How can a small protein grip a site made largely of beta strand? Exposed backbone needs hydrogen-bond partners, while the alanines and valines along it offer low, greasy surfaces to cover. The target here is a PilZ domain-containing protein from Sphingomonas, and the binder is an 82-residue minibinder. All structures and outcomes are computed, and none has been tested by experiment.

Target sequence: MTARAKPKDARRAPRSPVECRATARVAVSVELLDASVNGLRARLSIPLPVGTTLKMGLPGGVQRHARIIWSTDGEIGCEFLASLSSEELELLLAATPDARPR

Starting binder: GYSVEDELGKGKNYVEFPMSAEAKSMEEAAESLAKTMIDYTKKNSGKEYPKVVIKIDKKRNEGLIVLYSKTGKIVMFVDFQQ

Predicted starting complex, target first:
């Protein structure tokens, strides 16, 4: 006994759900593996395509945009759009003792 | 709004990047984003996050997803809006 009777809905759009198009900012902590004034290598838990531009939060209040140059096996290599100063690099490495200079 | 530095911890290294989601509602978008992040993390690092918090403020058309480690530290933060 599974009979259903419903009127035709021709006068109304068959698809009525409101579409939600959300934009999101994702922030993920990373493990820095090495760095230079021109870029860094880090372990990132999620895959991102090569060519993706990231905003990086670095110690000392330093922020840089960087582009992913390569991505493999949970690691990324990035190139900064604007190089770090020597002082900024020293602060980064001092705050991240497991990372190595390049 | 939320401060990434205050939530992830001052002096931590992090990356920010944009994403988008399409869904029937903000609740569905949040669930889809969270599931994607959980699946990718497990696949790429073998870790599972035992706690996920989703908060939606329909008045502001904003949402928040927070993923926690087993020790209760925030490891990922997603701030989204319609």
């Amino acid at each position: 006994m599974t009979a259903r009777a419903k009127p035709k809905d021709a006068r109304r759009a068959p698809r009525s759900p409101v579409e939600c198009r959300a934009t999101a900012r994702v922030a993920v902590s990373v493990e820095l593996l090495d760095a230079s004034v021109n870029g860094l290598r880090a372990r990132l838990s999620i895959p991102l395509p090569v060519g993706t531009t990231l905003k990086m939060g670095l110690p000392g209040g330093v922020q840089r945009h960087a582009r992913i140059i390569w991505s493999t096996d949970g690691e990324i290599g990035c190139e900064f759009l604007a190089s770090l100063s020597s002082e900024e690099l020293e602060l980064l490495l001092a705050a991240t003792p497991d990372a190595r200079p390049r | 709004g939320y401060s990434v530095e205050d939530e992830l911890g001052k002096g931590k290294n992090y990356v920010e990047f944009p994403m988008s989601a399409e869904a029937k509602s903000m609740e569905e978008a949040a669930e889809s984003l969270a599931k994607t992040m959980i699946d990718y993390t497990k696949k790429n690092s073998g870790k599972e996050y035992p706690k996920v918090v989703i908060k939606i403020d329909k008045k502001r058309n904003e949402g928040l997803i927070v993923l926690y480690s087993k020790t209760g530290k925030i490891v990922m933060f997603v701030d989204f809006q319609q």

In the starting model, the binder's first and fourth strands pair with the target between Cys20 and Val30, and its first helix lies against target Ser45 to Pro47. Each variant makes replacements in the best design so far.

Problem: Binder Leu8, in a loop, rests against target Ala27. Does L8F compromise recognition of the target?

Solution: No, predicted recognition improves, and L8F is kept. Phe8 covers target Val28 and Ser29 as well as Ala27, suggesting that a broad ring suits this stretch of strand.

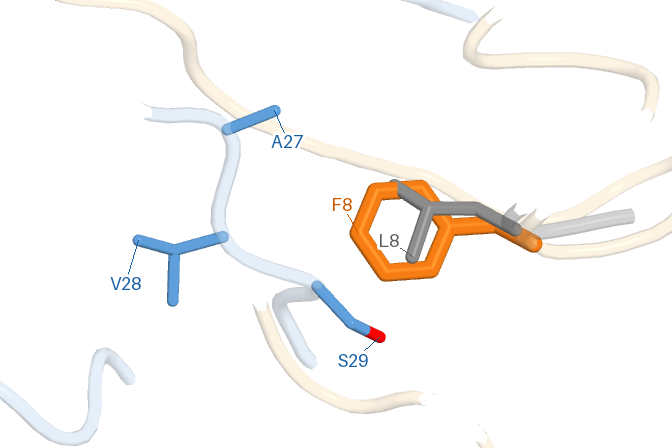
L8F beside target Ala27, Val28 and Ser29, with the old side chain gray, the new one orange and target residues blue. Only one of the repeated predictions is pictured each time, with dashes for its possible hydrogen bonds; the description keeps to bonds found in a majority of the models.

Problem: Binder Pro18 in the first strand grazes target Ala24, Thr41 in the helix grazes Ser45 and Ile46, and Phe77 in the fourth strand both pairs with and covers Ala27. Would P18D, T41L and F77L together be a gain or a loss for binding?

Solution: A predicted loss. Leu77 keeps the backbone bond but no longer covers target Ala27, while Asp18 and Leu41 make only glancing contact. The missing ring may matter, though the three effects cannot be separated.

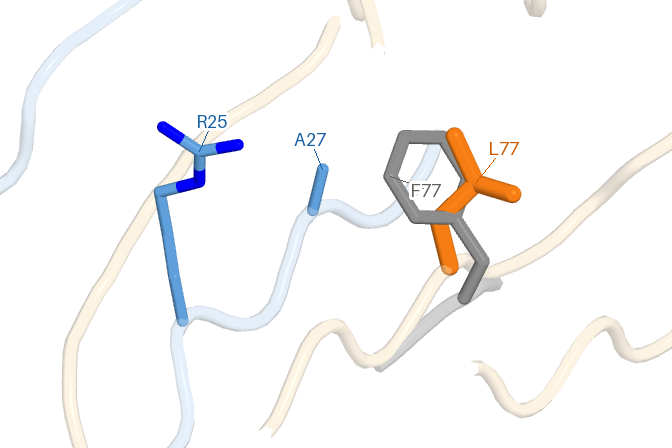
F77L with target Arg25 and Ala27.

Problem: Binder Tyr49, in a loop, just reaches target Ser45. Does Y49H leave binding intact?

Solution: No, it impairs modelled binding. His49 has no lasting target contact, and binder Asn44 loses contacts with target Leu44 and Ser45. Perhaps the larger ring supports that corner of the interface.

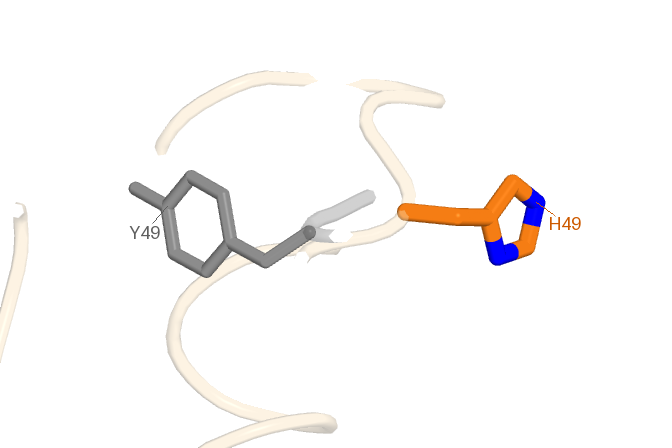
Y49H, with the old binder laid onto the new pose and no target residue near enough to draw.

Problem: Binder Ser25, in a loop, brushes target Cys20. What is your verdict on S25L: a help, a hindrance, or neither?

Solution: A large hindrance, as computed. Leu25 finds no steady partner, binder Met26 leaves target Cys20, and binder Ala23 loses a backbone bond to target Glu19. A small polar residue may be needed to shape the turn into the helix.

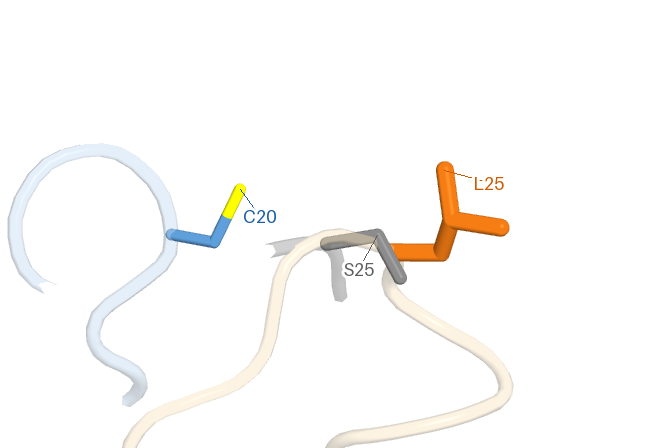
S25L with target Cys20.

Problem: Binder Asn44, in the helix, hydrogen-bonds to the backbone of target Leu44, Ser45 and Ile46 and lies against Pro47. Does N44Q compromise recognition?

Solution: No, predicted recognition is essentially unaffected, and Asn44 stays. Of those bonds, Gln44 keeps only the one to Ile46, but it nestles against target Ser45 to Pro47 and reaches Gly74. The longer amide may trade bonding for packing.

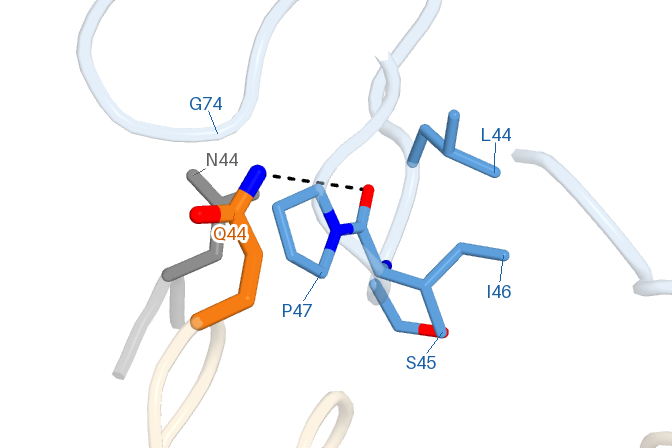
N44Q with target Leu44 to Pro47 and Gly74.

Problem: Binder Glu5, in a loop, skims target Gln63. Would E5F be a gain or a loss?

Solution: A loss in predicted binding. Phe5 settles on target Arg25 and Ala27, but binder Val4, Glu16 and Phe77 all stop covering Ala27. The added ring seems to compete for an occupied surface.

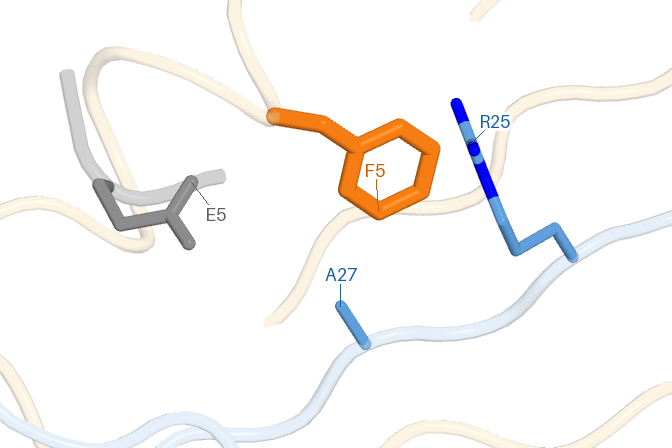
E5F with target Arg25 and Ala27, the old binder laid onto the new pose.

Problem: Binder Glu5 skims target Gln63, Phe8 covers Ala27 to Ser29, and Leu33 in the helix meets Ala24. Do E5D, F8Y and L33Q leave binding intact?

Solution: No, predicted binding is badly impaired. The complex cannot be modelled reliably, so contacts offer no explanation. A polar glutamine in a greasy spot is one suspect among three.

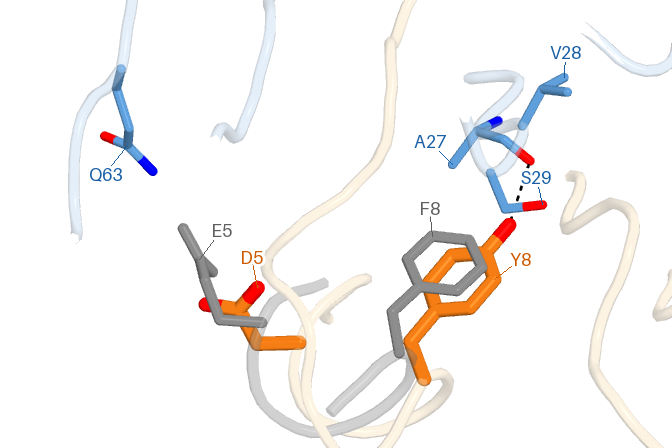
F8Y and E5D with target Ala27, Val28, Ser29 and Gln63.

Problem: In the binder's first strand, Tyr14 bonds to target Gly57 and Gln63, and Met19 pairs with Ala24 and touches Val26. Binder Thr41 grazes target Ser45 and Ile46. Are Y14S, M19F and T41V a help, a hindrance, or neither?

Solution: A hindrance, by prediction. Ser14 pairs with target Lys55 instead, Phe19 has no stable contact, and Val41 only grazes Ile46. The pose shifts, with binder Asn13 and Val15 pairing two residues earlier along the target. The original strand side chains may help set that alignment.

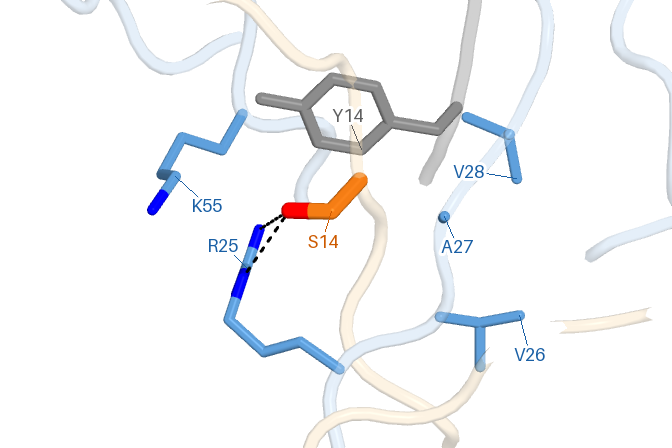
Y14S with target Arg25 to Val28 and Lys55, the old binder laid onto the new pose.

Problem: Binder Ser20 in the first strand brushes target Ala22 and Thr23, Gly72 in a loop has no steady partner, and Gln81 in the fourth strand pairs with Thr23. Do S20T, G72E and Q81N compromise recognition?

Solution: No, predicted recognition improves, and all three are carried forward. Thr20 presses against target Thr23, Glu72 hydrogen-bonds to Ser45, and Asn81 pairs with Arg21. Threonine's preference for strands and glutamate's reach could both contribute, but no replacement is tested alone.

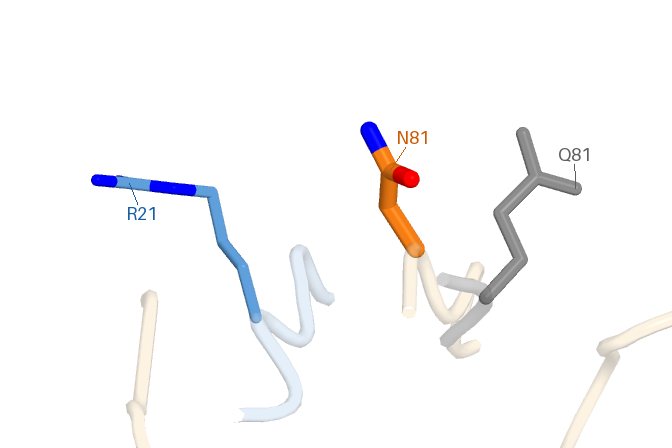
Q81N with target Arg21, the old binder laid onto the new pose.

Problem: Binder Val15 in the first strand touches target Val30, Leu54 and Met56, Lys47 in a loop grazes Ser45, and Phe80 in the fourth strand covers Cys20 and Ala22. Would V15I, K47I and F80Y be a gain or a loss?

Solution: Neither one, as modelled, so the variant is set aside. Ile15 touches target Val28, Val30, Leu44 and Leu54, Ile47 meets Ser45, and Tyr80 keeps the old ring's partners. Packing lost at target Arg25 and Ala27 may offset the additions.

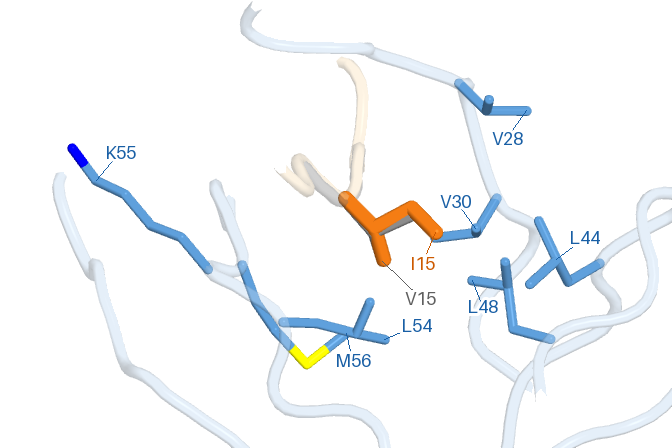
V15I with target Val28, Val30, Leu44, Leu48 and Leu54 to Met56.

Problem: Binder Phe80 covers target Cys20 and Ala22. Does F80Y alone leave binding intact?

Solution: Yes, predicted binding is essentially untouched, and the best design so far stands. Tyr80 covers the same pair, so its hydroxyl apparently adds little.

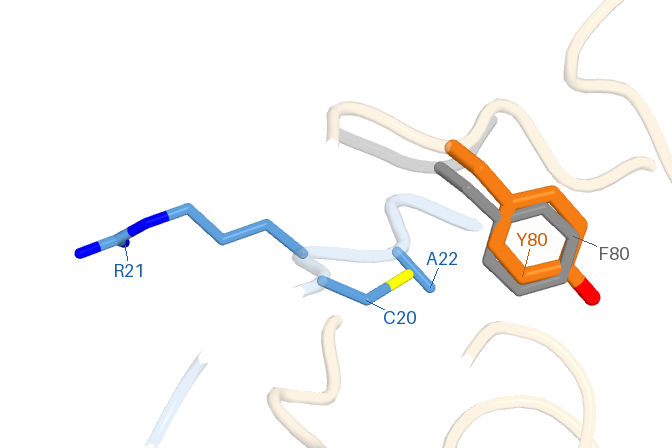
F80Y with target Cys20, Arg21 and Ala22.

Problem: Binder Phe8 covers target Ala27 to Ser29, while in the fourth strand Ile74 touches Val28 and Ile46 and Val75 pairs with Ala27. How would you judge F8S, I74L and V75T: a help, a hindrance, or neither?

Solution: A severe predicted hindrance. Ser8 loses hold of the target, Leu74 moves to target Val26, and Thr75 keeps the backbone bond. Losing the ring plausibly hurts, given the result of L8F, but the other replacements may share the blame.

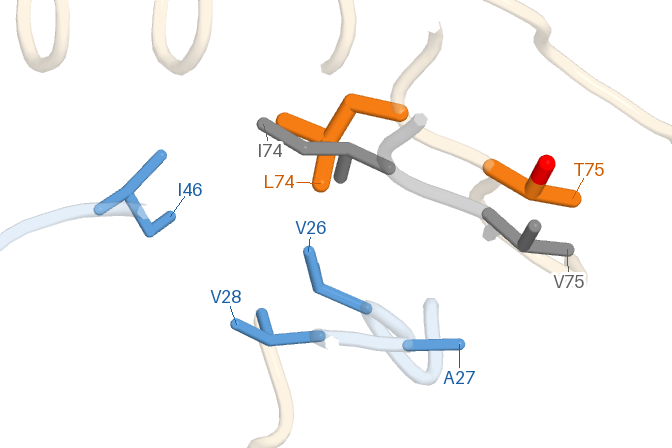
I74L and V75T with target Val26, Ala27, Val28 and Ile46.

Problem: Binder Lys10, in a loop, makes no lasting target contact. Does K10E compromise recognition?

Solution: No, computed recognition is about the same, and Lys10 stays. Glu10 also lacks a partner, which probably explains why reversing the charge matters so little.

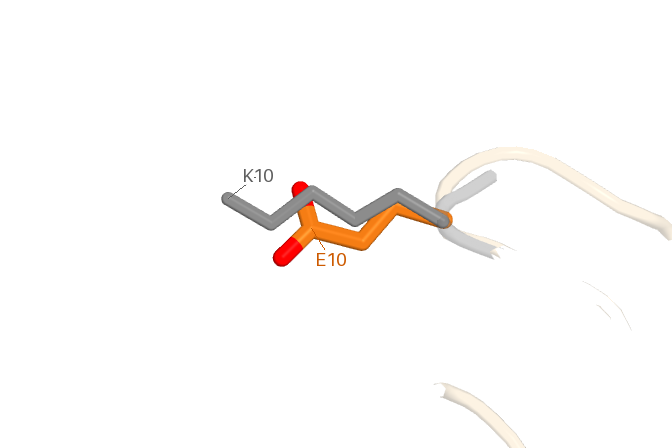
K10E, with no target residue near enough to draw.

Problem: In the same binder loop, Gly11 has no steady partner and Lys12 brushes target Gly57. Binder Phe80 covers target Cys20 and Ala22. Would G11N, K12E and F80Y be a gain or a loss?

Solution: A predicted gain, and all three are kept. Asn11 grazes target Pro59 and Ala95, Glu12 hydrogen-bonds to Ser29, and binder Asn13 gains a bond to target Thr96. Tyr80 keeps the same partners and is neutral alone, so the loop pair probably supplies the benefit through polar contacts.

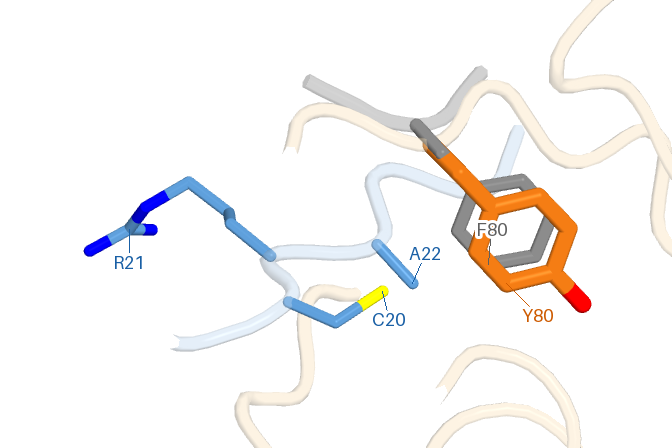
F80Y beside target Cys20, Arg21 and Ala22.

Problem: Binder Lys10 now skims target Pro59, while binder Leu67 in the third strand and Lys70 in a loop have no stable target contact. Do K10E, L67I and K70D leave binding intact?

Solution: Yes, modelled binding hardly changes, and the variant is not adopted. Glu10 still skims target Pro59 and the others gain no partner, so these positions seem peripheral.

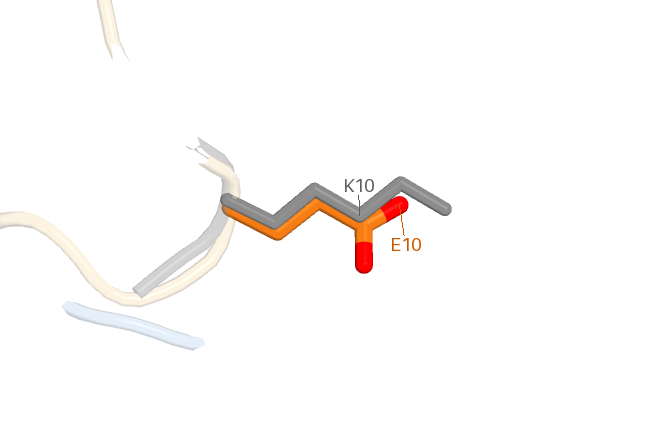
K10E, with no target residue close enough to show.

Problem: Binder Tyr40, in the helix, lies against target Ile46 and Pro47 and hydrogen-bonds to the Pro47 backbone. What is your verdict on Y40M: a help, a hindrance, or neither?

Solution: A large hindrance to predicted binding. Met40 still touches target Pro47 but loses Ile46 and the hydrogen bond, and binder Glu72 loses its bond to target Ser45. Tyrosine likely fits because it offers both a flat ring and a hydroxyl.

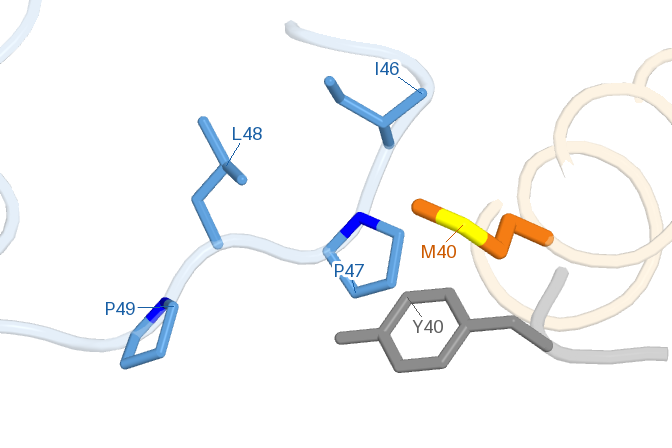
Y40M with target Ile46, Pro47, Leu48 and Pro49.

The best design overall carries L8F, G11N, K12E, S20T, G72E, F80Y and Q81N. It is predicted to bind far better than the start, with a confidently modelled interface.

Final binder: GYSVEDEFGKNENYVEFPMTAEAKSMEEAAESLAKTMIDYTKKNSGKEYPKVVIKIDKKRNEGLIVLYSKTEKIVMFVDYNQ

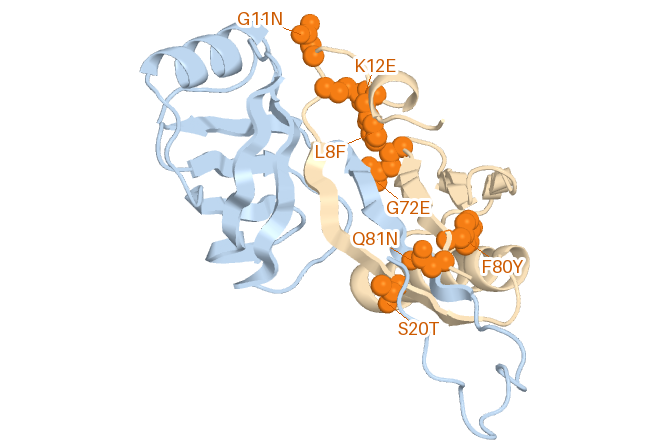
The final complex, with the target pale blue, the binder pale orange and side chains that differ from the start as orange spheres.

The predictions favor a binder that pairs two strands with target Cys20 to Val30 and covers the nearby greasy surface with hydrophobic side chains such as binder Val15, Phe17, Met19, Leu33, Ile74 and Met76. They favor phenylalanine at binder position 8, over target Ala27 to Ser29, and tyrosine at 40, against target Ile46 and Pro47. Polar binder residues are favored in groups: Asn11 with Glu12, which bonds to target Ser29, and Thr20 and Asn81 with Glu72, which bonds to target Ser45. Binder position 80 accepts phenylalanine or tyrosine, 44 either amide, and 10 either charge.

The predictions argue against a competing ring at binder position 5, leucine at 25, methionine at 40 and histidine at 49. Less certainly, since these replacements come in groups, they discourage removing the rings at 14 and 77, enlarging Met19 or making Leu33 polar.